# Fitting a minibinder to the strands and helices of YbeY

One histidine of the bacterial endoribonuclease YbeY met the starting minibinder in two ways, hydrogen bonding to a serine while lying against a tyrosine. That tyrosine belonged to the binder's fourth strand, which paired with a strand of YbeY.

The target sequence: MSNTCVINYSVPVSLNFDTELFVNYLCTSLTITNSFFEFTFVSVPAICDMHRVQLNDASETDIITFNLTEAPLSTLSGLIGDIYICPDIANHHARELNHSLDIEIQTLITHGILHILGYDDQNVADKKLMFAKQDHLVANYQ

The 73-residue starting binder: QEKLVFSRTLFLKIDGDEIPVRLRFFLLDDDEEEEDEDEGRRSKERIYSVEYEYKLGGKTYRFRSLARVYVYI

The histidine was target His111, and its partners were binder Ser43 and Tyr72. Each step below applied several edits together to the running best. Nothing was measured at the bench: the structures and all changes in binding came from a model.

## The first strand and the paired fourth strand

Step 1, R8K/L10M/D36S, was predicted to boost binding over the start. On the binder's first strand, Lys8 kept arginine's salt bridge to target Asp82 and hydrogen bond to Tyr84, though not its bridge to Glu38. Binder Leu10 had touched only target Phe36, whereas the longer, flexible methionine also reached Leu68 and Asp82. Binder loop position 36 stayed peripheral. Broader packing may have helped, but no edit was isolated. All three were carried forward.

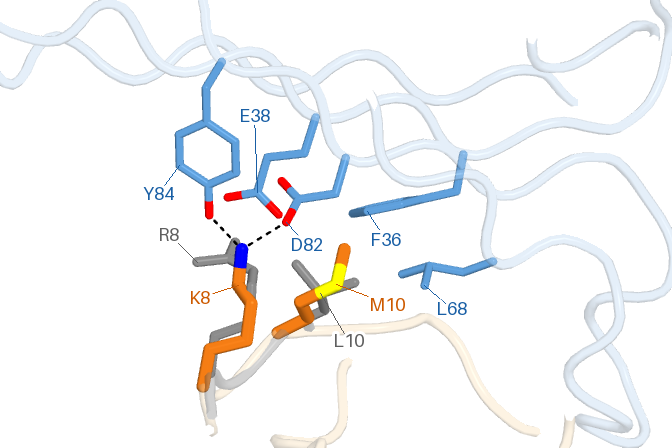
R8K and L10M are shown near target Phe36, Asp82 and Tyr84, with old side chains gray, new ones orange and target residues blue. Dashes in these pictures mark polar contacts in a single prediction; the text follows the consensus of the predictions, so the two can differ.

Step 2, D15S/R41K/F63M/Y72R, was less likely to bind, by the model, and was dropped. In the binder's loops, Ser15 largely let go of target Thr75, and Lys41 lost arginine's links to target Asp62 and Lys127. Binder Arg72 traded tyrosine's packing against target Leu108 and Phe131 for salt bridges to Asp62 and Glu104. Those new charge pairs apparently did not offset the combined losses.

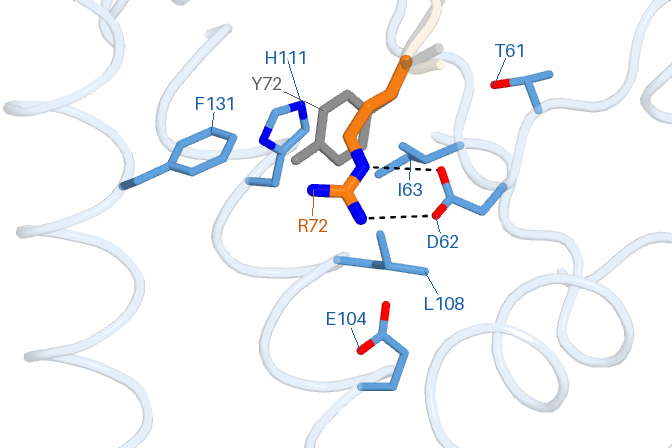
Y72R is shown among target Asp62, Glu104, Leu108 and Phe131.

Step 3, F6Y/I14V/S65G/R68P, left predicted binding about the same, so the running best stood. Binder Tyr6 gave up phenylalanine's packing against target Val53, Gln54 and Phe66, while binder Val14 settled against target Leu73. Although proline has no amide hydrogen, its carbonyl can still accept a bond, and binder Pro68 stayed paired with target Asn67.

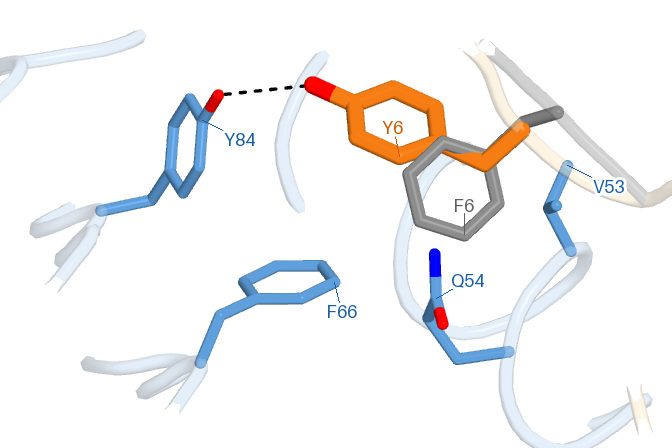
F6Y is shown near target Val53, Gln54, Phe66 and Tyr84.

Step 4, M10H/D38Y/K44N/Y72L, was predicted to diminish binding greatly. On the binder's third strand, the short, neutral Asn44 lost lysine's salt bridge to target Asp57. Binder Leu72 no longer reached target Leu108 or Phe131, and binder His10 exchanged contact with target Leu68 for a hydrogen bond to Glu38. New packing by binder Tyr38 around target Lys127 did not rescue the set.

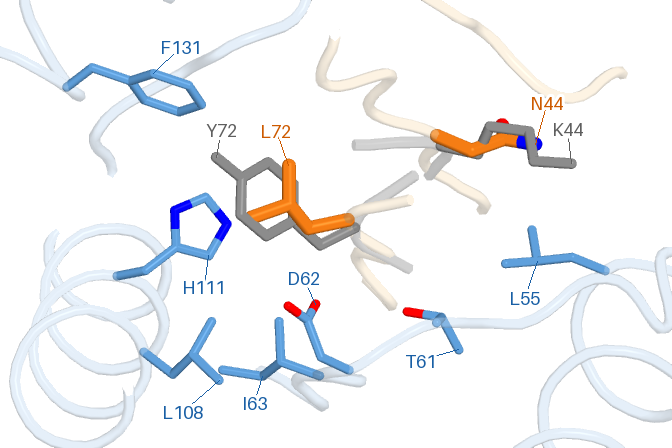
Y72L and K44N are shown with target Leu55, Ile63, Leu108 and Phe131.

## The nonpolar surface around target Phe36 and Phe66

Step 5, L12A/F25V/Y54E/V71A, made binding far less likely, by the model. Val25, on the binder's second strand, fell short of target Phe66 and Leu68, and binder Ala71 retained only target Thr61 from valine's partners. Binder Glu54 added hydrogen bonds to target Ser74 and Thr75, but shrinking several nonpolar side chains together probably left too much surface unfilled.

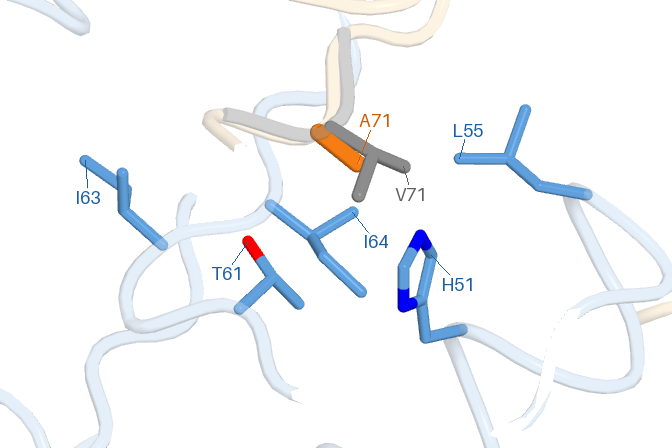
V71A is shown beside target His51, Leu55, Thr61 and Ile64.

Step 6, L12F/K44R/R46W/Y48I, made binding more likely, by the model. Where binder Leu12 had met only target Phe36, the larger phenylalanine also covered Leu73 and Ile80. Along the binder's third strand, Arg44 kept the salt bridge to target Asp57, Trp46 lay against target Gln54, and Ile48 met target Phe66. The hydrogen bonds from binder positions 46 and 48 to target Gln54 disappeared, suggesting that nonpolar coverage was worth more here. These four edits joined the running best.

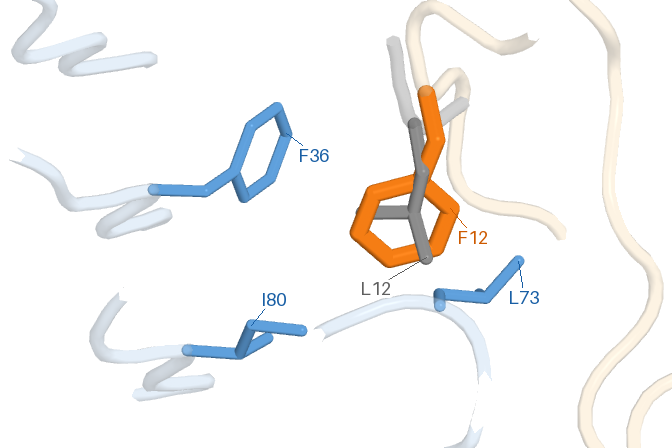
L12F is shown against target Phe36, Leu73 and Ile80.

## The groove by target His111 and the neighboring sheet

With D38E/Y70T/Y72R in step 7, predicted binding hardly moved, and the edits were not kept. Binder Thr70 and Arg72 preserved the backbone hydrogen bonds to target Thr65 and Ile63, and the arginine again exchanged packing for salt bridges. Because strand pairing uses the main chain, it can survive quite different side chains. Y72R alone now seemed an unlikely explanation for step 2.

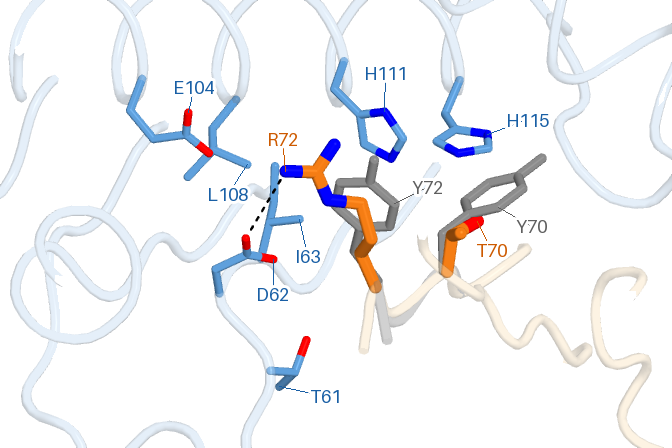
Y72R and Y70T are shown with target Asp62, Glu104, His111 and His115.

Step 8, F12L/F63R/Y72W, was about as likely to bind as the running best, by the model. Binder Leu12 surrendered target Leu73 and Ile80, while binder Arg63 picked up that same Leu73. Binder Trp72 kept all of tyrosine's contacts and added target Thr107, so the groove had room for a larger ring. Gains and losses may have cancelled, and nothing was carried forward.

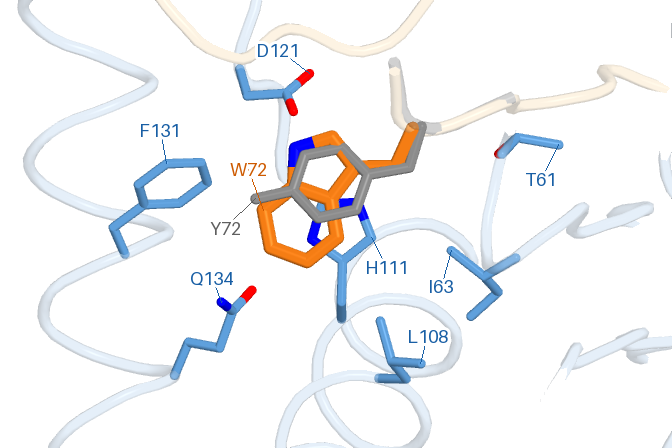
Y72W is shown among target Ile63, Leu108, His111 and Phe131.

For step 9, F6Y/F25W/L27M/G40F, the model predicted sharply diminished binding. Binder Tyr6 hydrogen bonded to target Asp82 and Tyr84, binder Trp25 still met target Phe66, and binder Phe40 reached target Asp57. However, the whole binder shifted, and its Arg41 lost target Asp62 and His93. Extra bulk at position 25, or the loss of a flexible loop glycine, could have caused the move.

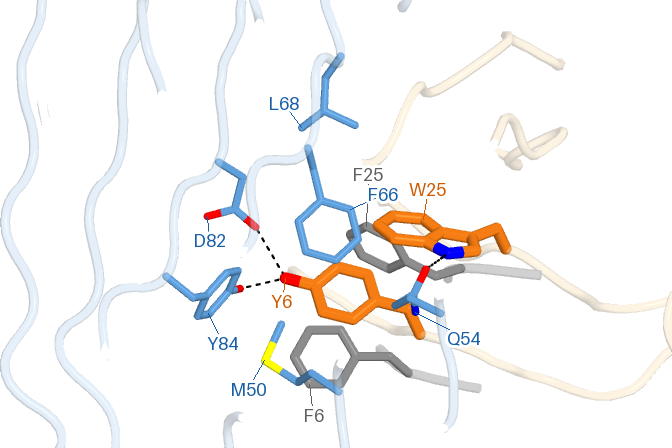
F6Y and F25W are shown near target Phe66, Asp82 and Tyr84.

Step 10, S43V/Y70T/Y72R, was predicted to diminish binding. Binder Ser43 had hydrogen bonded to target His111, His115, Asp121 and Gln122, and valine, which has no hydroxyl, kept none of these bonds. The fourth strand also slipped, with binder Arg72 replacing position 70 opposite target Thr65. Since Y70T/Y72R had been tolerated in step 7, S43V was the likeliest cause.

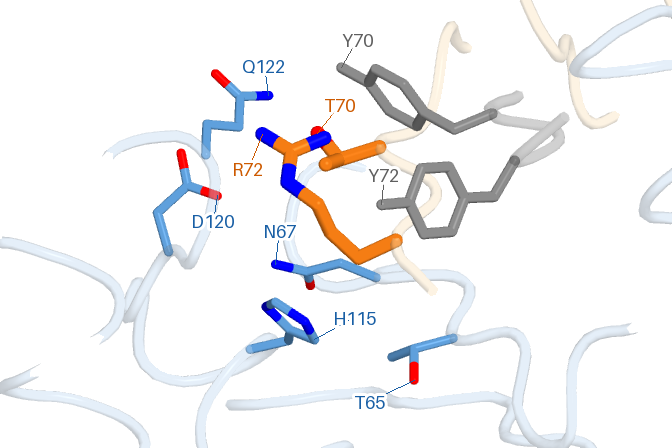
Y72R and Y70T are shown near target Thr65 and His115, with the old binder laid onto the new pose.

Step 11, D38W/R42F/Y72L, brought no clear change in predicted binding and was set aside. Binder Phe42 lost arginine's contacts with target Asp121 and Gln122, while binder Trp38 spread over target Lys127, Lys128 and Phe131. Binder Leu72 kept the strand pairing and most of the packing. Its acceptance here pointed toward the other edits as the trouble in step 4.

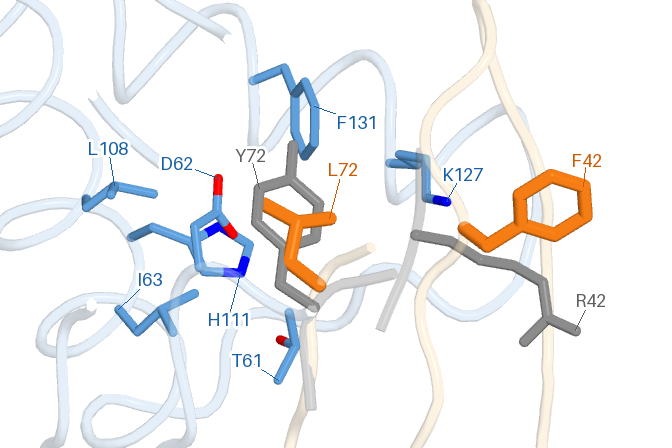
Y72L and R42F are shown with target Ile63, His111, Lys127 and Phe131.

## Across the target's sheet and flanking loops

By the model, F25A/L27Q/L66I/Y70L made the binder less likely to bind in step 12. Binder Ala25 lost target Phe66, as valine had. Binder Leu70 kept its backbone bond to target Thr65 but no longer packed against it. New contacts from binder Gln27 to target Gln54 and binder Ile66 to target Glu70 seemingly could not replace the two aromatic rings.

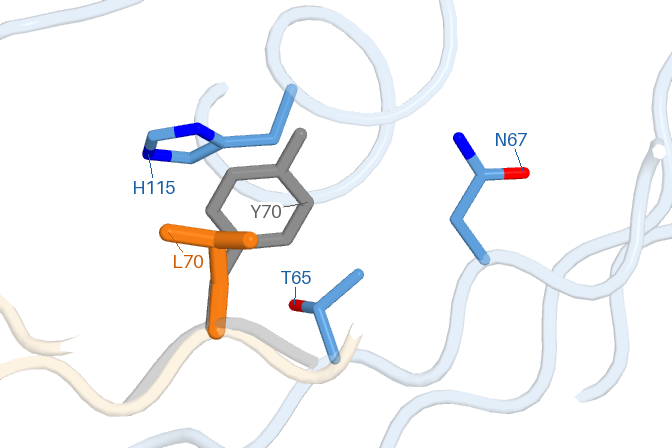
Y70L is shown beside target Thr65, Asn67 and His115.

In step 13, F12L/R42Q/R44Y/Y54F diminished predicted binding. Binder Leu12 again touched only target Phe36, binder Gln42 found no lasting partner, and binder Tyr44 swapped the salt bridge with target Asp57 for packing against Leu55. Between the latter two, binder Ser43 lost its bonds to target His111 and His115. F12L had been tolerated in step 8, so disruption of this polar stretch was the more plausible cause.

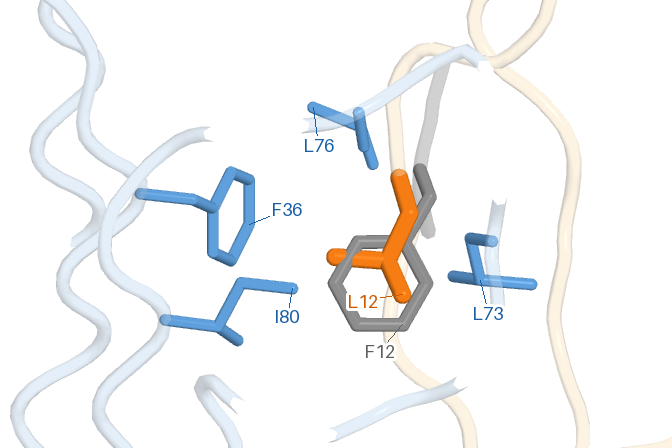
F12L is shown near target Phe36, Leu73, Leu76 and Ile80.

Step 14, F25Y/L66A/V71A, was predicted to leave binding roughly level and was not adopted. Binder Tyr25 stayed on target Phe66 and added a hydrogen bond to Asp82. Binder Ala71 only grazed target His51, Thr61 and Ile64, where valine had packed. That loss was tolerable here, which suggested that V71A alone had not caused the large drop in step 5.

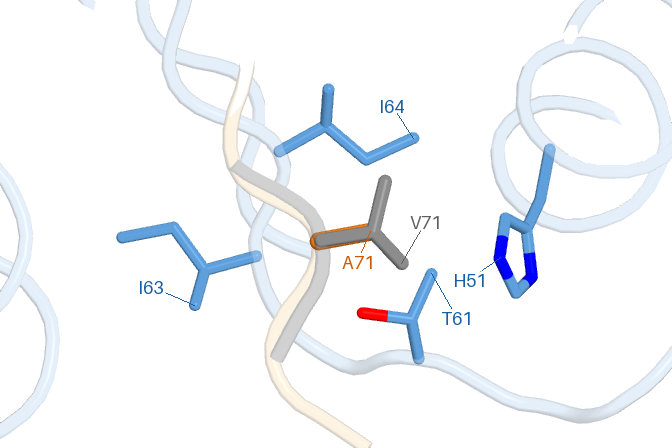
V71A is shown with target His51, Thr61, Ile63 and Ile64.

Step 15, S43T/I48L/F63R/Y70H, gave a design less likely to bind, by the model. Binder Thr43 kept a hydroxyl and a bond to target Asp121 but lost both histidines, perhaps because its extra methyl group fitted poorly. Binder Leu48 drew back from target Phe66. Binder His70 gained a hydrogen bond to target Asp121, apparently too little to compensate.

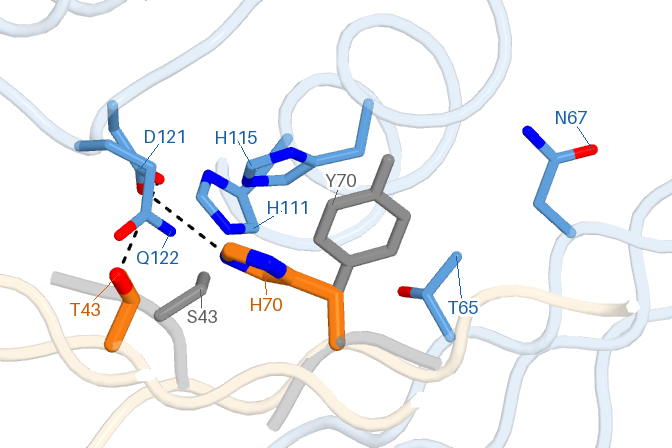
Y70H and S43T are shown among target Thr65, His111, His115 and Asp121.

After F12M/F25Y/D38T/V71L in step 16, predicted binding was essentially unchanged, as was the running best. Binder Met12 reached target Phe36, Leu73 and Ile80, just as phenylalanine had. Binder Leu71 kept valine's partners, and binder Tyr25 again held target Phe66. These swaps preserved the nonpolar coverage, which probably explained the tie.

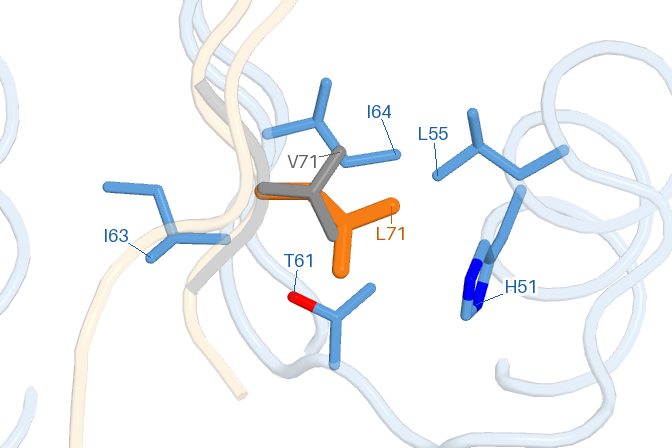
V71L is shown beside target His51, Thr61 and Ile64.

## The target's acidic side chains

Step 17, K8I/F25S/S43E, was predicted to diminish binding severely. The model could not place the binder reliably, so no new contacts could explain the result. Judging from the old ones, binder Ile8 removed the charge paired with target Glu38 and Asp82, binder Ser25 removed the ring on target Phe66, and binder Glu43 would have put an acid beside target Asp121.

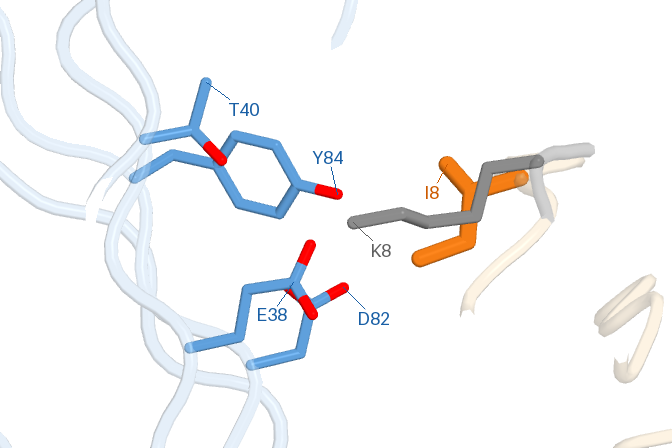
K8I is shown near target Glu38, Asp82 and Tyr84, with the variant laid onto the earlier design's pose.

Step 18, L27H/F63P/S65A/Y72R, was neither more nor less likely to bind, by the model, and was not kept. Binder His27 gained a hydrogen bond to the backbone of target Gln54, while binder Pro63 and Ala65 maintained contact with target Pro72 and Glu70, respectively. Binder Arg72 lost tyrosine's packing and its pairing with target Ile63, but bridged to Asp62 and Glu104, perhaps an even exchange.

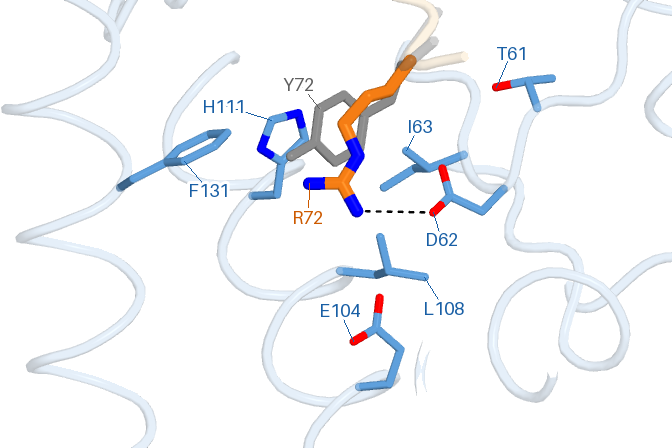
Y72R is shown with target Asp62, Ile63, Glu104 and His111.

## The whole interface

The overall best came from step 6. It carried R8K/L10M/L12F/D36S/K44R/R46W/Y48I, had a confidently modelled interface, and was predicted to be more likely to bind than the start.

Its sequence: QEKLVFSKTMFFKIDGDEIPVRLRFFLLDDDEEEESEDEGRRSREWIISVEYEYKLGGKTYRFRSLARVYVYI

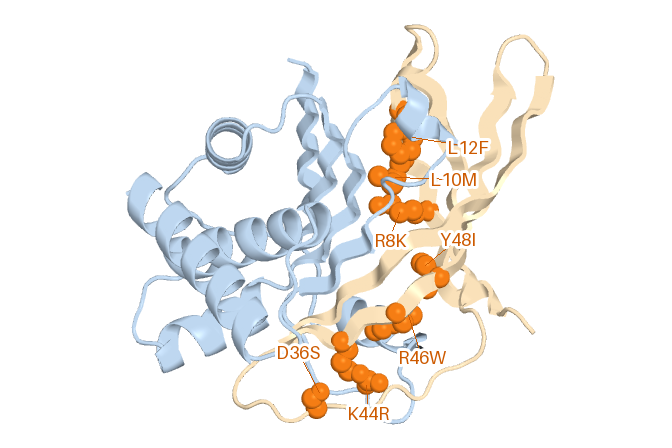
The final complex is shown with the target pale blue, the binder pale orange and the side chains that differ from the start as orange spheres.

Because edits always came in groups, the preferences at single positions remained inferences. The predictions favored a binder that covered YbeY's nonpolar surface, with methionine at binder position 10 and phenylalanine or methionine at 12 over target Phe36. Against target Phe66, they favored isoleucine at binder position 48 and phenylalanine or tyrosine at 25.

Around that surface, they favored specific polar partners: lysine at binder position 8 for target Glu38 and Asp82, arginine at 41 for target Asp62, a positive charge at 44 for target Asp57, and serine at 43 beside the target's histidines and Asp121. Binder positions 68, 70 and 72 supplied the strand pairing and, like 71, could accept other side chains, though without a predicted gain.

The changes to avoid were those found only in designs with diminished predicted binding, chiefly replacing binder Ser43, removing the charge at 44, and putting either a small residue or tryptophan at 25.